Client: The target is a DUF5643 domain-containing protein from Clostridium.

Target sequence: MLKIDTKEIKLNNSFTLENGEKIILEKYTSNALGQNIFCRVENYNKNESYDIALRGTDDLGNKVGFFMKRSSKDSMVLRYSNIDRNLDENAKELILTPYAVKFPEQGGKLSNDFEQVGEEFKISLE

Starting nanobody: EVQLVESGGGLVQAGGSLGLSCSASGLTDFILLMGWYRQAPGKQREFVARIFFNGGINYADTVKGRFTISRDNAKNTVYLQMNSLKPEDTAVYYCSSYVSAGTEYWGQGTLVTVSS

Consultant: All structures and binding effects here are computed predictions, not experimental findings.

Client: Take F53N+Y98G, numbering sequentially along each chain. The binder's Phe53, in CDR2, grazes target Arg70 and Ser71. Its Tyr98, in CDR3, hydrogen-bonds to target Asp51 and lies against Asp51, Phe103 and Leu110. Does this pair make a weaker binder?

Consultant: Yes, it is predicted to be weaker, with no reliable placement on the target. Losing the tyrosine's ring and hydroxyl is the likelier cause, though the changes come together. The starting design stays the parent.

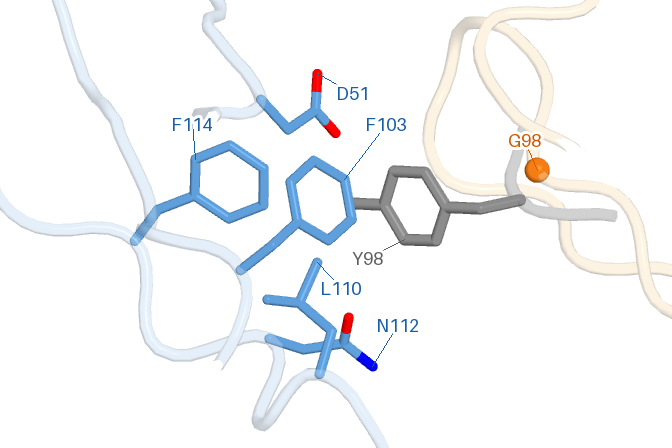
Y98G overlaid on the parent's pose, with the old side chain gray, the new residue orange, and target residues including Asp51, Phe103 and Leu110 blue. Each close-up shows one of several predicted models, with close polar atoms joined by dashes; the description keeps to bonds found in a majority of the models.

Client: The binder's Ile31, in CDR1, has no consistent target contact. In the model, does I31F tighten or loosen the complex?

Consultant: It loosens the modelled complex and leaves the pose uncertain. The contacts don't explain why.

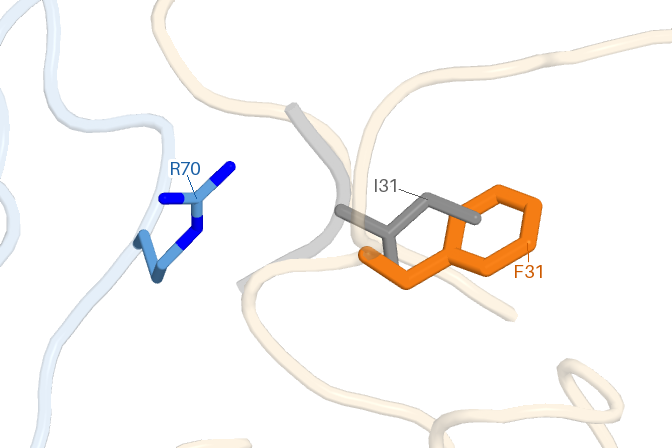
I31F beside target Arg70.

Client: The binder's Asn54, in CDR2, rests against target Tyr44 and Ser72, while its Gly102, in CDR3, brushes Asp51 and Asn112. Is binding up, down or flat after N54T+G102D?

Consultant: Down, in the prediction, with no dependable pose. A new carboxylate might repel target Asp51, or branched threonine might fit poorly where asparagine sits.

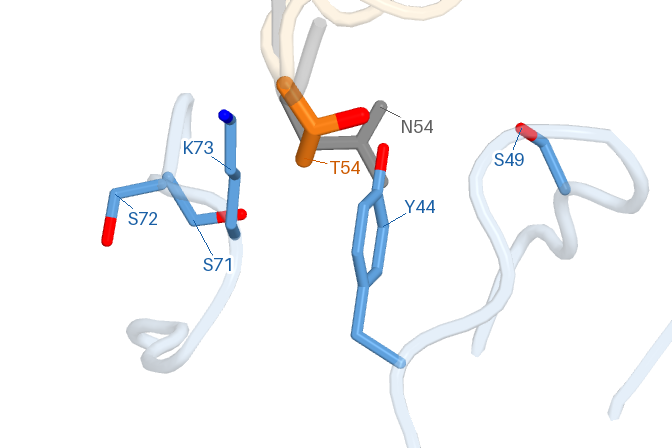
N54T overlaid on the parent's pose, near target Tyr44, Ser49 and Ser72.

Client: The binder's Arg50, in CDR2, leans on target Phe103 and hydrogen-bonds to the Pro104 backbone. Does R50K+Y98S, which also removes the tyrosine bonded to target Asp51, strengthen the hold?

Consultant: No, predicted binding gets weaker, and no clear pose emerges. Both replacements are shorter and may fail to reach those partners.

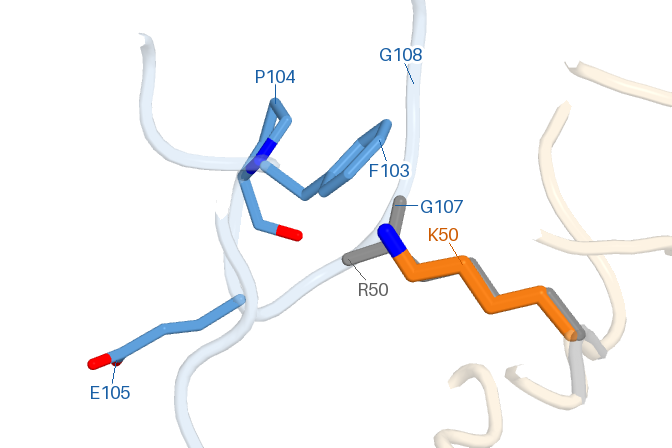
R50K overlaid on the parent's pose, near target Phe103, Pro104 and Glu105.

Client: Y98W+G102L enlarges both the binder's ring against target Phe103 and Leu110 and its glycine near Asn112. Does that weaken binding?

Consultant: Yes, the model expects weaker binding and cannot place this variant confidently. Tryptophan lacks tyrosine's hydroxyl, and either larger side chain could crowd the site.

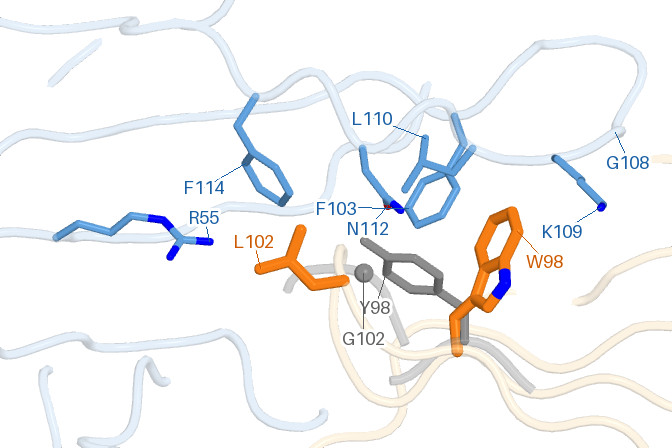
Y98W+G102L overlaid on the parent's pose, near target Phe103, Leu110 and Asn112.

Client: In CDR1, the binder's Phe30 sits against target Met68, while its Ile31 has no steady partner. Does F30E+I31Y tighten or loosen the complex?

Consultant: It loosens the computed complex, leaving its geometry unresolved. Glutamate may be a poor match for nonpolar methionine, and an aromatic residue at binder position 31 is already unfavorable in I31F.

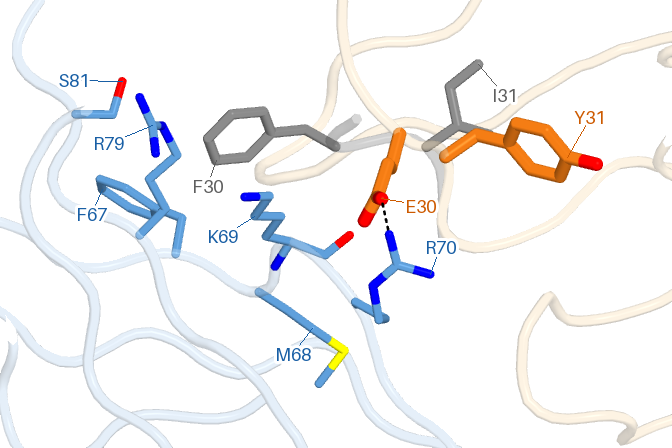
F30E+I31Y near target Phe67, Met68, Arg70 and Arg79.

Client: The binder's Leu32, in CDR1, contacts target Asp51 and Met68, and its Gly102 skims Asp51 and Asn112. Up, down or flat after L32K+G102N?

Consultant: Predicted binding is down, without a trustworthy pose. Lysine could in principle pair with target Asp51, but burying its charge may cost more than it returns. The asparagine may also contribute.

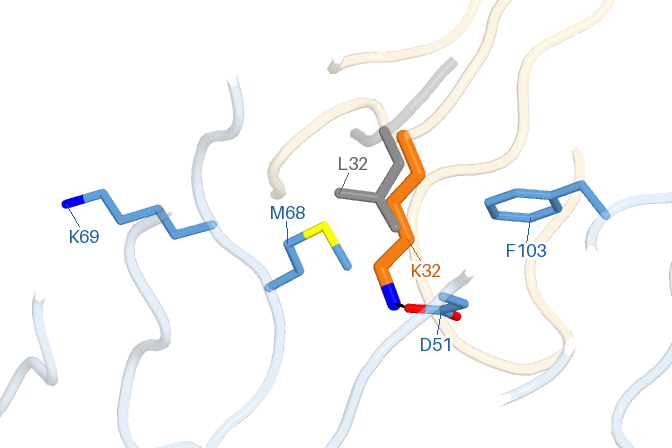
L32K near target Asp51, Met68 and Phe103.

Client: The binder's Ala101, in CDR3, touches target Phe67 and hydrogen-bonds through its backbone to Asp51. Does A101G strengthen the hold?

Consultant: Yes, it strengthens predicted binding, and this variant becomes the parent. Glycine keeps the backbone bond but gives up the Phe67 contact. Elsewhere, binder Asn58 gains a hydrogen bond to the target's Asn47 backbone and contact with Glu105, while binder Tyr98 loses contact with target Leu110. Glycine's flexibility may let the loop settle more comfortably.

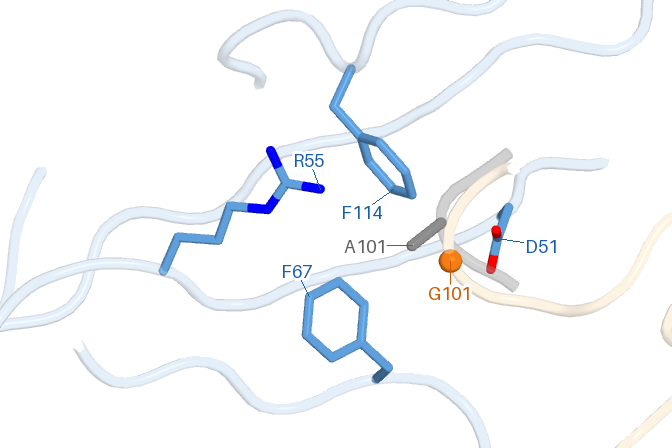
A101G near target Asp51, Arg55 and Phe67.

Client: The binder's Phe30 now lies along target Met68, Lys69 and Arg70, and its Tyr98 still engages Asp51 and Phe103. Does F30R+Y98D make a weaker binder?

Consultant: Yes, a far weaker one by prediction, with no settled pose. Both changes remove a ring and could bring like charges together: arginine beside target Lys69 and Arg70, aspartate beside target Asp51.

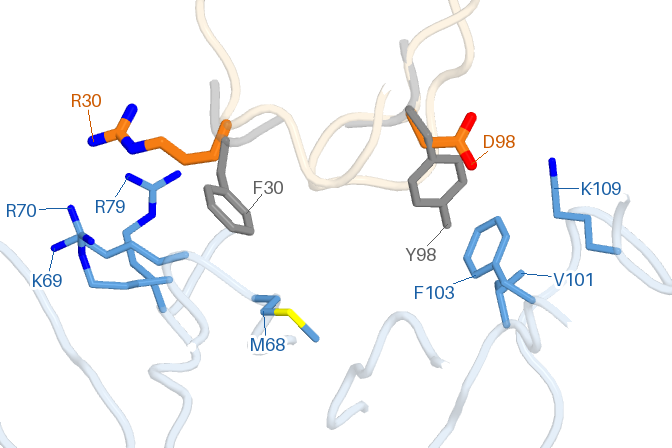
F30R+Y98D overlaid on the parent's pose, near target Lys69, Arg70 and Phe103.

Client: The parent's Leu32 presses against target Asp51. Does L32G tighten or loosen the complex?

Consultant: It loosens the modelled complex greatly, and the binder's position becomes uncertain. As a lone change, it suggests that leucine fills important space or steadies CDR1.

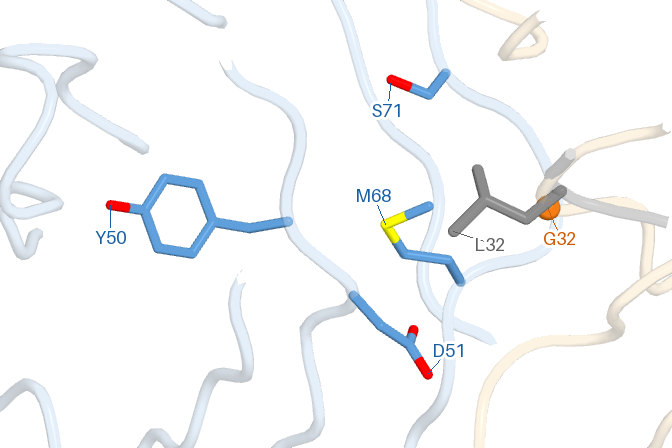
L32G near target Tyr50, Asp51 and Met68.

Client: The binder's Leu33, in CDR1, meets target Phe103, and its Phe53 only grazes Arg70 and Ser71. Up, down or flat after L33A+F53W?

Consultant: Up, in the prediction, so both changes carry forward. The pose shifts, with binder Trp53 lying against target Arg70 and binder Ala33 just reaching Leu110. Binder Asp29 gains a backbone-to-backbone hydrogen bond with target Arg70, and binder Phe30 trades Arg70 for Phe67 and Arg79. Binder Arg50 lets go of target Phe103 and Pro104.

A broad indole suits arginine's flat, charged group, and the smaller alanine may allow the shift, but neither change can be credited alone.

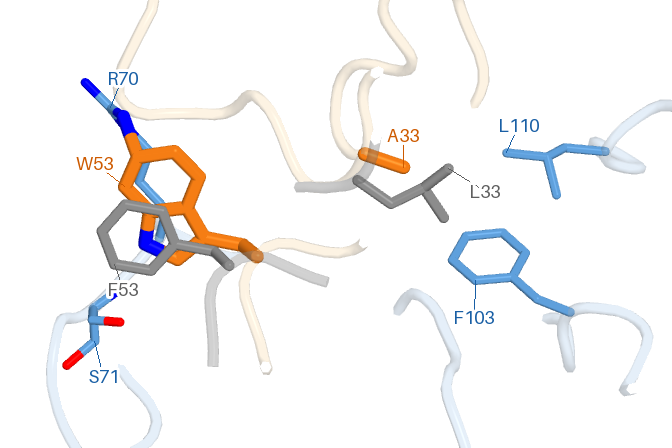
L33A+F53W near target Arg70, Ser71, Phe103 and Leu110.

Client: In CDR1, the binder's Thr28 backbone hydrogen-bonds to target Arg70, and its Phe30 rests on Phe67 and Arg79. Does T28V+F30L strengthen the hold?

Consultant: Yes, computed binding strengthens, making this the parent. Binder Val28 only brushes target Arg70, but binder Leu30 keeps both of the ring's partners and adds Lys69. The binder's Asp29 gains a salt bridge with target Arg79, its Leu32 reaches Arg70, and its Trp53 hydrogen-bonds to the Ser72 backbone. The smaller leucine may let CDR1 seat more closely, though valine could share the credit.

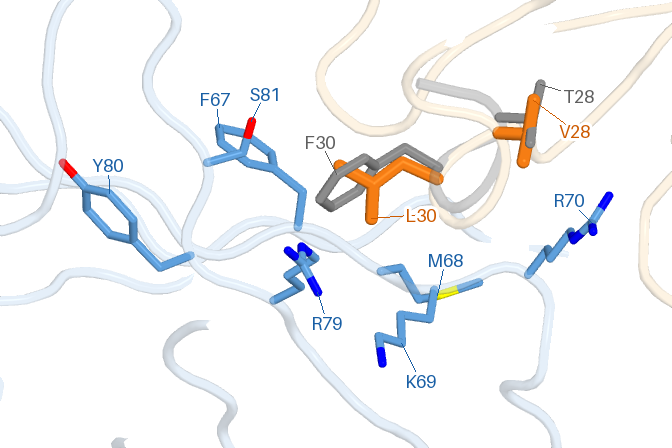
T28V+F30L near target Phe67, Lys69, Arg70 and Arg79.

Client: The binder's Gly102 makes only glancing contact with target Asp51, Asn112 and Phe114. Does G102N make a weaker binder?

Consultant: Yes, much weaker in the model. The asparagine hydrogen-bonds to target Asn112, but the pose shifts. Binder Val28, Leu32 and Phe47 gain contacts with target Arg70, Lys69 and Gln106, respectively. However, binder Asp29 loses its salt bridge, and binder Leu30 leaves target Phe67 and Lys69. Making room for a side chain here seems to disturb CDR1's grip.

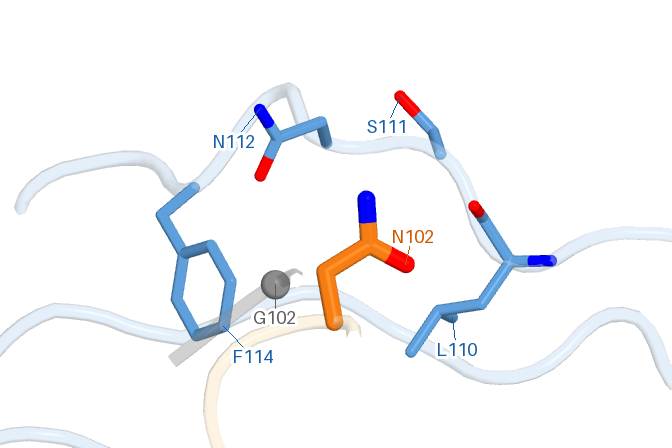
G102N near target Leu110, Asn112 and Phe114.

Client: The binder's Trp53 contacts target Ser49, Met68, Arg70 and Phe103 and bonds to the Ser72 backbone. Its Asn58, also in CDR2, bonds to the target's Glu105 backbone and touches Gln106 and Gly107. Does W53P+N58D tighten or loosen the complex?

Consultant: It loosens the predicted complex sharply. Proline scarcely reaches target Ser71, and aspartate merely skims Pro104 and Glu105. Binder Leu32 and Phe52 also lose target Arg70 and Leu110, respectively. Proline probably cannot replace the indole's surface or hydrogen bond, and aspartate may repel target Glu105.

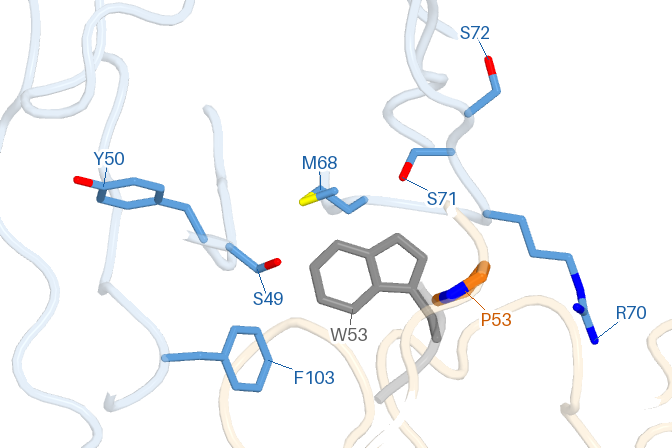
W53P near target Ser49, Met68, Arg70 and Ser72.

Client: The binder's Tyr98 and Ser100 both hydrogen-bond to target Asp51. The tyrosine also meets target Phe103 and Leu110, while the serine touches Phe67 and Met68 and bonds to the Met68 backbone. Up, down or flat after Y98L+S100V?

Consultant: Far down, by prediction, with no credible pose. Both hydroxyls disappear, which plausibly leaves target Asp51 short of polar partners.

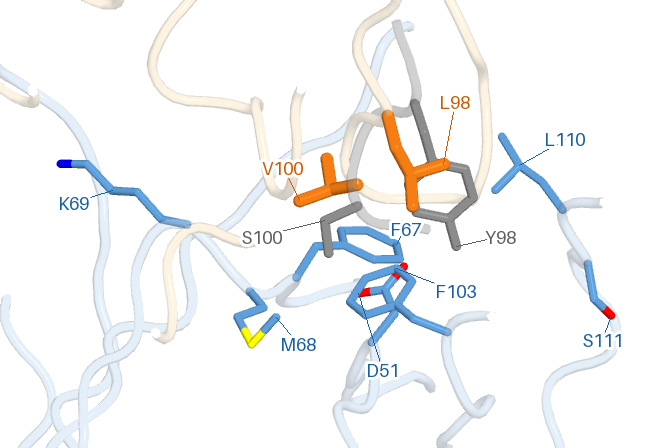
Y98L+S100V near target Asp51, Met68, Phe103 and Leu110.

Client: Y98F+G101N alters that same tyrosine and binder Gly101, whose backbone bonds to target Asp51 and Arg55. Does it strengthen the hold?

Consultant: No, predicted binding gets far weaker. Phenylalanine keeps target Phe103 and Leu110 but loses Asp51, while asparagine loses the backbone bonds and only grazes Phe67. Binder Phe52 gains target Ser49, but binder Trp53 loses Ser49 and Ser72, and binder Leu32 loses Arg70. The polar network around target Asp51 appears important, although the two changes cannot be separated.

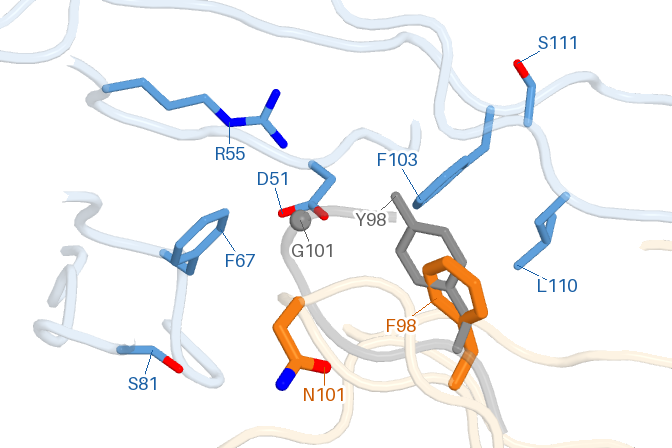
Y98F+G101N near target Asp51, Arg55, Phe67 and Phe103.

Client: Which design is best overall?

Consultant: The one carrying T28V+F30L+L33A+F53W+A101G, which has a confidently modelled interface and is predicted to bind far better than the start.

Final sequence: EVQLVESGGGLVQAGGSLGLSCSASGLVDLILAMGWYRQAPGKQREFVARIFWNGGINYADTVKGRFTISRDNAKNTVYLQMNSLKPEDTAVYYCSSYVSGGTEYWGQGTLVTVSS

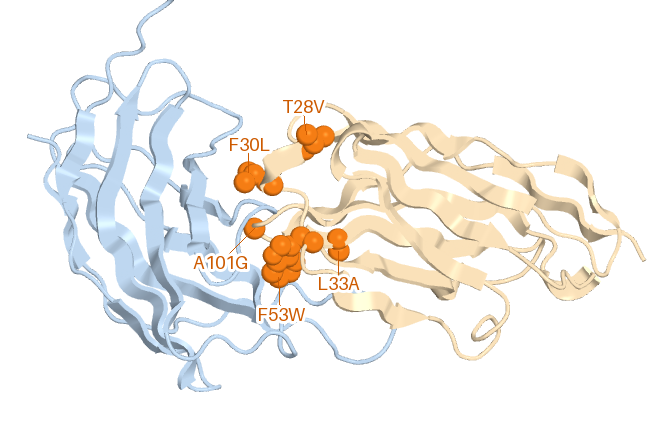
The final complex, with the target pale blue, the binder pale orange and the side chains that differ from the start as orange spheres.

Client: What does this target want from a binder?

Consultant: In CDR3, the predictions favor hydrogen-bond donors around target Asp51: the binder's Tyr98, Ser100 and Gly101 backbone, with the tyrosine ring against target Phe103 and Leu110. Every variant replacing that tyrosine fares worse, though each includes another change.

In CDR1, they favor acidic Asp29 facing target Arg79, and leucines at binder positions 30 and 32 along the target's Phe67 to Arg70 stretch. In CDR2, they favor a large aromatic, Trp53, against target Arg70, accompanied by small Ala33 in CDR1. The binder's polar Asn58, Arg50 and framework Tyr37 hold the target's loop backbone at Glu105 and Gly108.

They argue against stripping the side chain from binder Leu32, putting a ring at position 31 or enlarging Gly102. More tentatively, since the evidence comes from paired changes, they disfavor proline at binder position 53 and charged residues at positions 30 and 98.